Mutating a minibinder against an Actinomycetes HTH gntR-type domain-containing protein

Target sequence: MVEYRIDRHSGVATYVQIVQQTKQALRLGVLRPGDKLPTAREVVEATAINPNTVLKAYRELERDGLVEARRGLGTFVRRGLSTAPADSPLRSELGAWAVRAHEAGLDREDVAALFTAVLDEHFSTTADRPATATTADQPAPATTAGRPAPATTTDPQAPDPTPQGDPS

Starting binder sequence: STRRERKERRFKRRMIRVLRRLFRRAGLEFTPEALETMEIILDHLLMNPDADPEEYFRGFFKQYGLSEAALREFMRAYRRYLAELNQ

Modelled complex:
């Protein structure tokens, strides 16, 4: 079951954080086709956010083609999605590379910096504005390049439910 | 679309009509965002009959500054129209 962690100080709308974390869970294979998402009540109990924020996030994921509601049963990851990059042969290659990097004496920060540089060399879409990167990133196989396009906070947040809409 | 789906669309339209009236009486603007949010809530409640409608409606009314009296009126309309939908 995916666990959401809400950062109220990030400047990112709460519903966007849920969308982003769901997409990340899909990319990492933590959440797979057919899996059930937490109910709005379960998310509220864990995070103390307005349940309507959860509903908004799940509607956005539906619009993106990632999940579907099933009457009386909850919301599920759609079964027709491509498998996550976690199942790609490229994951094995990356793992083998990581072993070699560790054996060469690179620490975690070294590896992160190096990988970021390689991504920048090969994925020169840094000029890609949020406007071209929709939240309709396909359920991507995100071959490591699958950062979601930044979840745009284009929807003017309804008054952020966090300051006022926390369910009791 | 099915007969149930048509009934559900009519139910949602009736609820939105009530909501629009409550905003008007309160002197509040009924924005496209408020409309979308209530439609999301109504869809959720239709898909999940065991959900407590008052929990979601109270969160909405508090968010948009509608009164407790308006919430009670909306809840009465909801119960009435839901009963008609389920006939």
């Amino acid at each position: 079951m995916v666990e959401y962690r809400i950062d109220r100080h990030s400047g990112v709308a709460t519903y966007v954080q849920i969308v982003q974390q769901t997409k990340q869970a899909l990319r990492l294979g933590v959440l797979r086709p057919g899996d059930k998402l937490p109910t709005a009540r379960e998310v509220v109990e864990a995070t103390a956010i307005n349940p309507n924020t959860v509903l908004k996030a799940y509607r956005e994921l539906e619009r993106d083609g990632l999940v579907e509601a099933r009457r009386g049963l909850g919301t599920f990851v759609r079964r027709g999605l491509s498998t996550a990059p976690a199942d790609s042969p490229l994951r094995s290659e990356l793992g083998a590379w990581a072993v070699r990097a560790h054996e060469a004496g690179l620490d975690r920060e070294d590896v992160a910096a190096l990988f970021t540089a390689v991504l920048d060399e090969h994925f020169s879409t840094t000029a890609d504005r949020p406007a071209t990167a929709t939240t309709a990133d396909q359920p991507a196989p995100a071959t490591t390049a699958g950062r979601p396009a930044p979840a745009t906070t284009t929807d003017p947040q309804a008054p952020d439910p966090t300051p006022q809409g926390d369910p009791s | 679309s099915t007969r149930r789906e048509r009934k559900e669309r009519r139910f949602k339209r009736r609820m939105i009509r009530v909501l629009r009236r409550l905003f008007r009486r309160a002197g509040l603007e009924f924005t496209p965002e408020a409309l979308e949010t209530m439609e999301i809530i109504l869809d959720h409640l239709l898909m999940n009959p065991d959900a407590d409608p008052e929990e979601y409606f109270r969160g909405f009314f508090k968010q948009y500054g509608l009164s407790e009296a308006a919430l009670r009126e909306f809840m009465r309309a909801y119960r009435r129209y839901l009963a008609e939908l389920n006939q």

The site on the target has a helical part, where Pro51, Asn52 and Leu55 lie among positively charged Arg41, Lys56, Arg59 and Arg63, and a stretch of strand and loop from Ala69 to Gly74. All structures here are computed models, and all outcomes are predictions drawn from them rather than measurements. Each trial mutates the baseline, the best binder so far.

1. Q: Threonine 37, in the binder's second helix, makes no steady target contact. What follows from threonine 37 to asparagine? A: Predicted affinity increases, and this becomes the baseline. Asn37 only grazes target Lys56, too little to explain the gain.

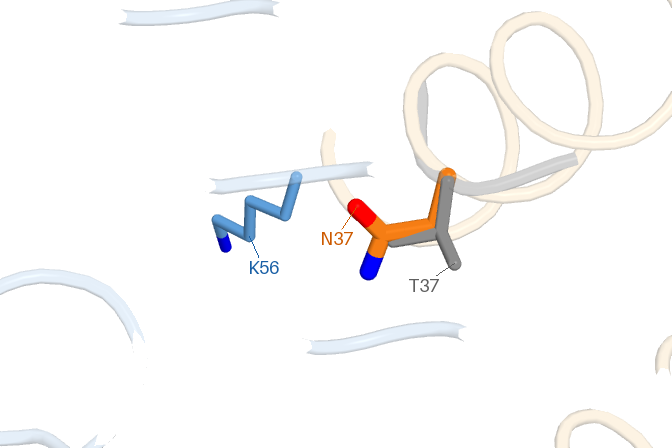
Threonine 37 to asparagine near target Lys56, with the old side chain gray, the new one orange and target residues blue. Only one of the repeated predictions is pictured each time, with dashes for its possible hydrogen bonds; only those that persist from model to model count as bonds in the text.

2. Q: Glutamate 33, in the same helix, forms a salt bridge with target Lys56. What does glutamate 33 to tyrosine do? A: Predicted affinity falls, so Glu33 stays. The binder shifts, and Tyr33 rests against target Pro156 and Ala158, apparently a poor exchange for the charge pair.

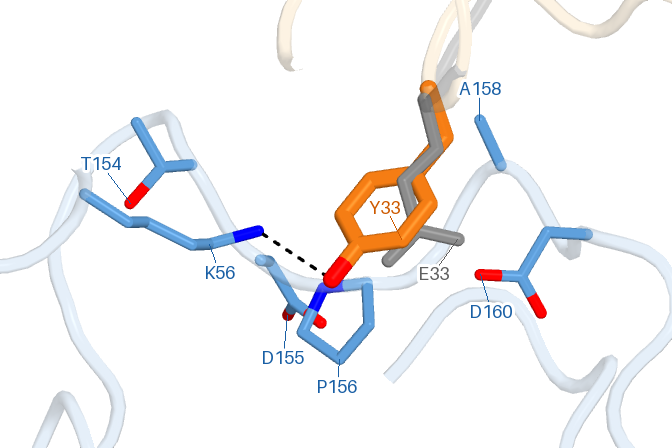
Glutamate 33 to tyrosine, with target Lys56, Pro156 and Ala158.

3. Q: Glutamate 8, in the first helix, pairs with target Arg71, and glutamate 36, in the second, with target Arg63. What about glutamate 8 to threonine with glutamate 36 to leucine? A: The modelled interface deteriorates sharply, and both are dropped. The binder cannot be placed reliably. Removing negative charges facing arginines may be responsible, but the mutations' effects cannot be separated.

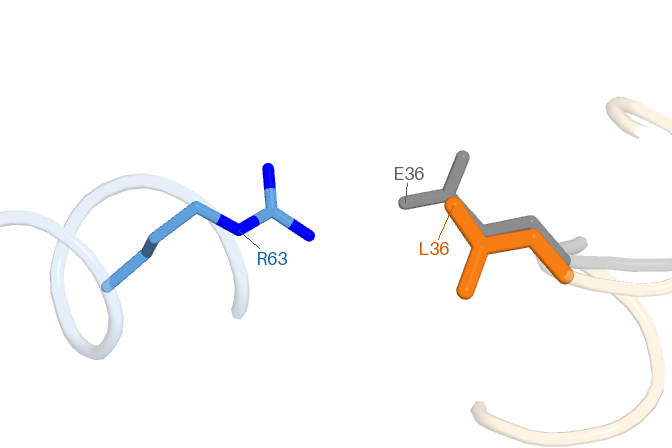
Glutamate 36 to leucine, overlaid on the earlier pose beside target Arg63.

4. Q: In the second helix, histidine 44 lies against target Leu55. Methionine 47 covers target Ala69, Arg70 and Arg71 and shares a backbone hydrogen bond with Gly72. How does histidine 44 to tryptophan with methionine 47 to glutamate fare? A: This is a far poorer predicted binder, and the baseline stands. No trustworthy pose emerges. Tryptophan may crowd the interface, glutamate may sacrifice nonpolar packing, or both.

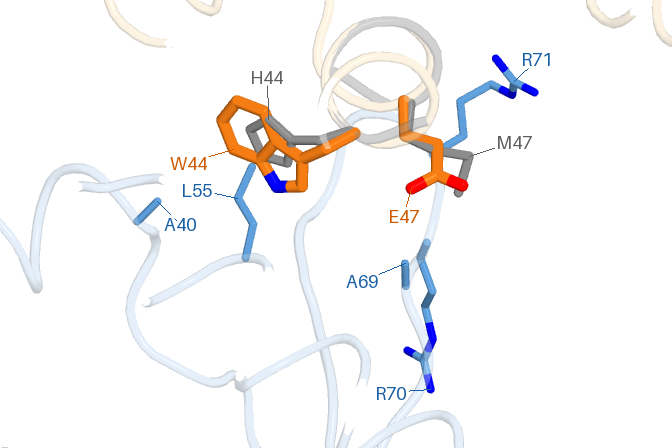
Histidine 44 to tryptophan and methionine 47 to glutamate, overlaid on the earlier pose with target Leu55 and Ala69 to Arg71.

5. Q: What if only methionine 47 to aspartate is made, against that same target stretch, Ala69 to Gly72? A: Predicted affinity decreases, so Met47 remains. Asp47 keeps the backbone bond and gains a salt bridge with target Arg71, but loses the packing. Methionine's long nonpolar side chain seems worth more here than a complementary charge.

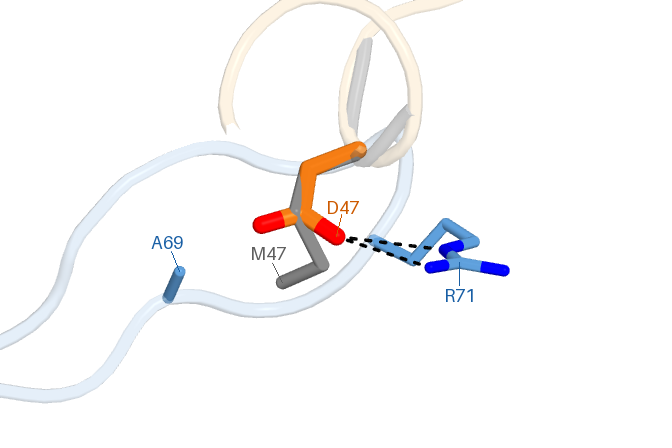
Methionine 47 to aspartate, with target Ala69 and Arg71.

6. Q: Tyrosine 56, in the third helix, contacts target Pro51 and Leu55 and has a backbone hydrogen bond with Asn52, while binder Glu36 pairs with target Arg63. What comes of tyrosine 56 to glutamine with glutamate 36 to aspartate? A: Predicted affinity falls steeply, and neither is kept. In a shifted pose, the salt bridge and hydrogen bond survive, but the ring's packing is gone. That loss is the likelier cause, though it is not tested alone.

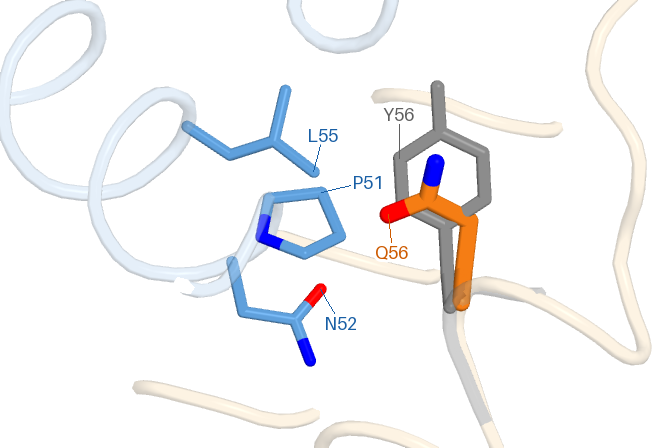
Tyrosine 56 to glutamine, with target Pro51, Asn52 and Leu55.

7. Q: Glutamate 55, in the third helix, pairs with target Arg41 in the starting design but only brushes target Pro51 in the baseline. What does glutamate 55 to methionine bring? A: The modelled interface improves, giving a new baseline. The binder moves, Met55 settles against target Arg41 and Pro51, and binder Tyr56 reaches target Ala40. Methionine probably suits the proline ring and the hydrocarbon part of the arginine.

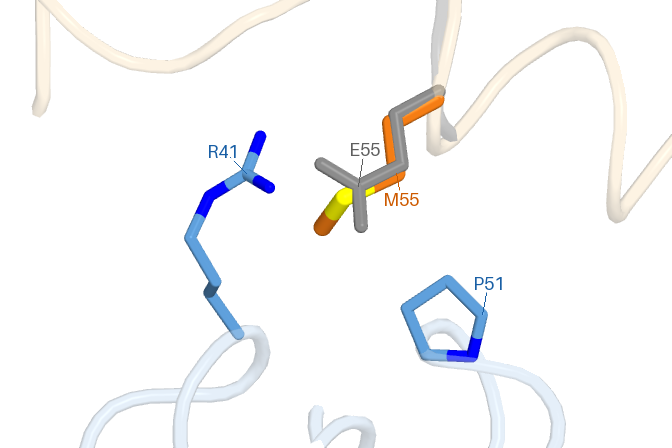
Glutamate 55 to methionine, with target Arg41 and Pro51.

8. Q: Further along that helix, glycine 59 has a backbone hydrogen bond with target Asn50, and glutamine 63 has no lasting contact. What about glycine 59 to phenylalanine with glutamine 63 to phenylalanine? A: Predicted affinity is about the same, and the baseline holds. In an altered pose, Phe59 meets target Asn50 and Pro51, and Phe63 lies along target Asp155 to Ala158. Binder Met55 loses target Arg41, so gains and losses may cancel.

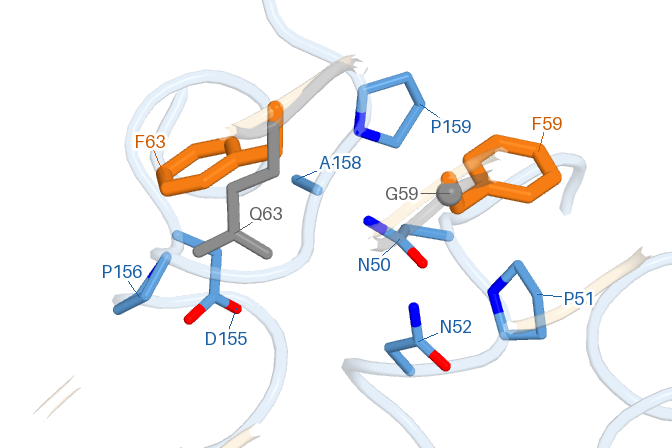
Glycine 59 to phenylalanine and glutamine 63 to phenylalanine, with target Asn50, Pro51, Asp155, Pro156 and Ala158.

9. Q: Isoleucine 41, in the second helix, sits against target Asn52, and the binder's loop residue aspartate 52 skims target Arg41. What follows from isoleucine 41 to glutamate with aspartate 52 to asparagine? A: The variant is expected to be a much weaker binder and is discarded. Glu41 touches and hydrogen-bonds to target Asn52, while the new asparagine has no steady contact. As the pose changes, target Asn52 trades a backbone hydrogen bond with binder Tyr56 for one with binder Asn37. Burying a charge at position 41 may be costly, though either mutation could contribute.

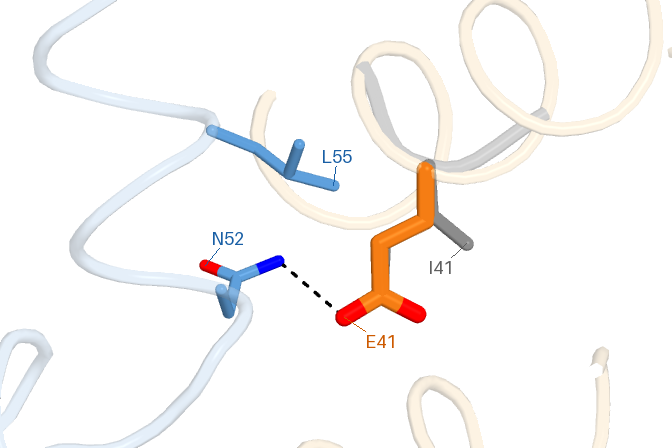
Isoleucine 41 to glutamate, with target Asn52 and Leu55.

10. Q: Glutamate 8 pairs with target Arg71, and asparagine 48, in a binder loop, lightly touches target Gly72, Leu73 and Gly74. How does glutamate 8 to asparagine with asparagine 48 to histidine fare? A: The modelled interface deteriorates, and neither carries forward. The binder shifts and His48 leans on target Gly74, while Asn8 finds no steady partner. The lost salt bridge, the larger histidine or both may be responsible.

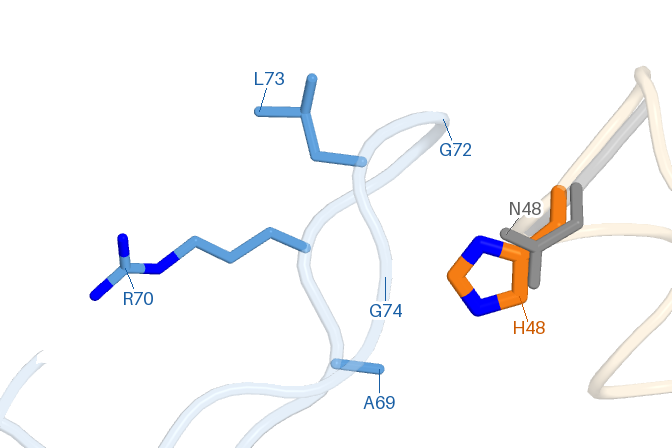
Asparagine 48 to histidine, with target Gly72, Leu73 and Gly74.

11. Q: Methionine 47 still spans target Ala69 to Arg71. What does methionine 47 to alanine do? A: It gives a poorer predicted binder, so methionine stays. In a shifted pose, Ala47 keeps contact with target Arg71 and the backbone bond with Gly72, but loses Ala69 and Arg70. Like aspartate, alanine seems too short to cover this surface.

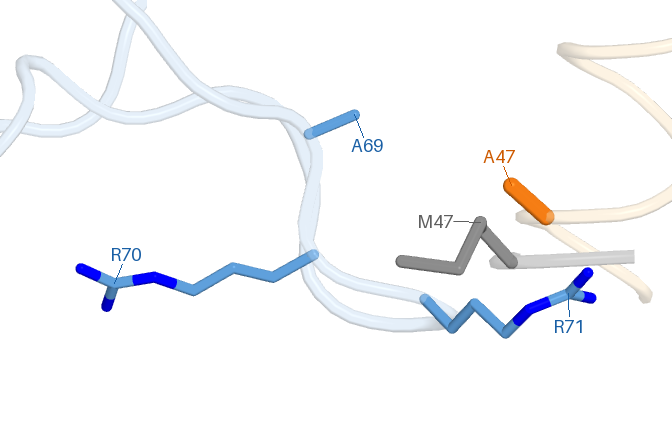
Methionine 47 to alanine, with target Ala69, Arg70 and Arg71.

12. Q: Proline 32, early in the second helix, has no stable target contact, whereas isoleucine 41 meets target Asn52. What about proline 32 to asparagine with isoleucine 41 to tyrosine? A: Predicted affinity decreases greatly, and both are rejected. The binder's placement becomes uncertain. Tyrosine may be too bulky for the spot, although replacing proline could also alter the helix's start.

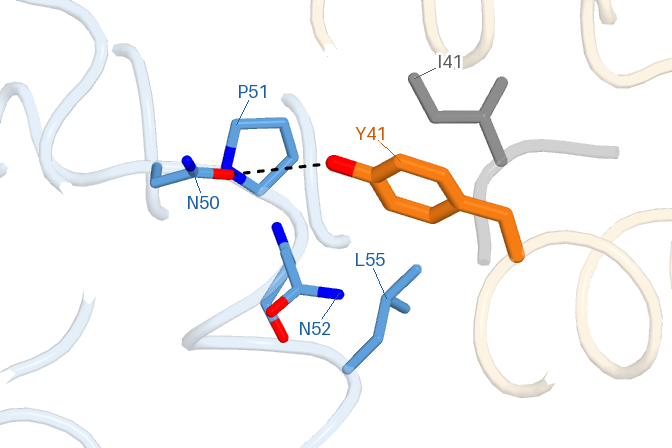
Isoleucine 41 to tyrosine, with target Asn50, Pro51, Asn52 and Leu55.

13. Q: Leucine 46, in the second helix, has a backbone hydrogen bond with target Arg71. What comes of leucine 46 to tyrosine? A: Predicted affinity hardly changes, and Leu46 is retained. Tyr46 keeps the bond and lies against target Arg71, but the pose moves and binder Glu8 loses its salt bridge to that arginine. One contact may simply replace the other.

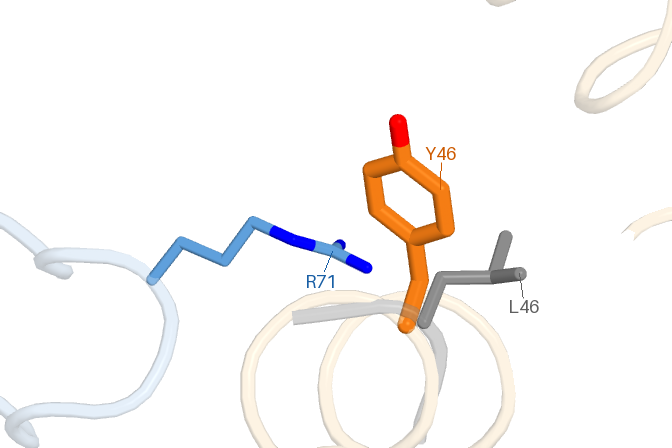
Leucine 46 to tyrosine, with target Arg71.

14. Q: Threonine 31, in a binder loop, has no steady contact, and glycine 59 has its backbone bond with target Asn50. What follows from threonine 31 to glutamine with glycine 59 to alanine? A: Predicted affinity rises, and both enter the baseline. The binder shifts, Ala59 nestles against target Pro51 in place of that bond, and Gln31 finds no partner. Alanine plausibly adds nonpolar contact and steadies the helix, but its share is not isolated.

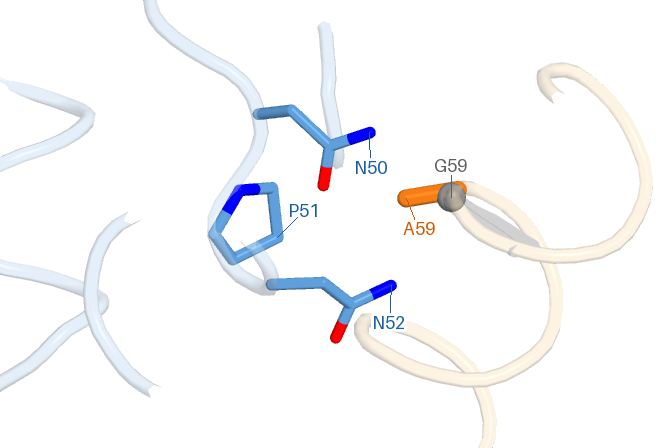
Glycine 59 to alanine, with target Asn50, Pro51 and Asn52.

15. Q: Leucine 46 still has its backbone bond with target Arg71. What does leucine 46 to tryptophan do? A: Predicted affinity stays about level, and the baseline is unchanged. The bond persists in a shifted pose, while binder Glu8 again loses its salt bridge. A backbone contact probably tolerates different side chains, and that bridge seems dispensable here.

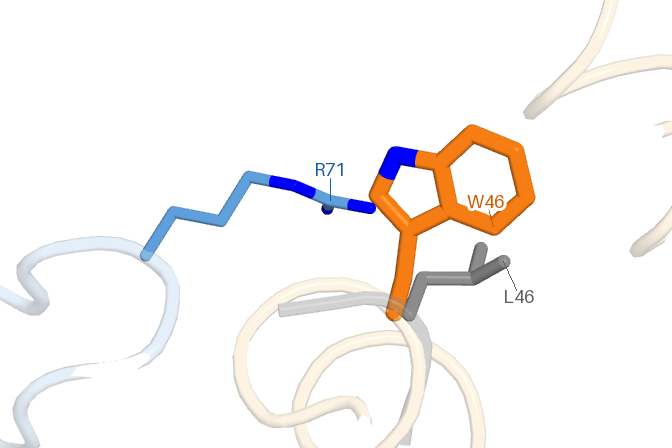
Leucine 46 to tryptophan, with target Arg71.

The best design combines threonine 31 to glutamine, threonine 37 to asparagine, glutamate 55 to methionine and glycine 59 to alanine. Its interface is modelled with confidence, and it is expected to be a far stronger binder than the start.

Final binder sequence: STRRERKERRFKRRMIRVLRRLFRRAGLEFQPEALENMEIILDHLLMNPDADPEMYFRAFFKQYGLSEAALREFMRAYRRYLAELNQ

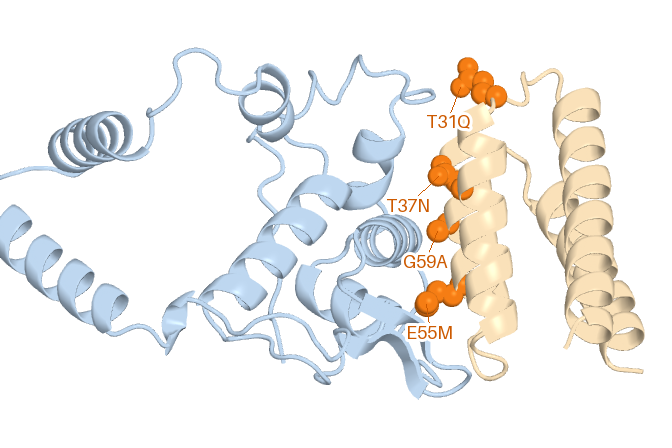
The final complex, with the target pale blue, the binder pale orange and side chains that differ from the start as orange spheres.

What does this target want? The predictions favor nonpolar packing from the binder's second and third helices: a long side chain such as Met47 across target Ala69 to Arg71, and Met55, aromatic Tyr56 and small Ala59 around target Pro51. Binder Ile41 and His44 appear suited to target Asn52 and Leu55, although the evidence for positions 41, 44, 56 and 59 comes from paired mutations. Binder Ile40, never varied, rests on target Leu55 and Arg59.

Around this core, the final model pairs acidic binder residues with basic target residues: Glu8 with Arg71, Glu33 with Lys56, Asp43 with Arg59 and Asp52 with Arg41. Binder position 46 tolerates aromatic rings without gaining from them. The predictions argue against shortening Met47 or trading Glu33 for tyrosine and, more tentatively, against charge or bulk at position 41, losing the ring at 56, or removing Glu8 and Glu36 together.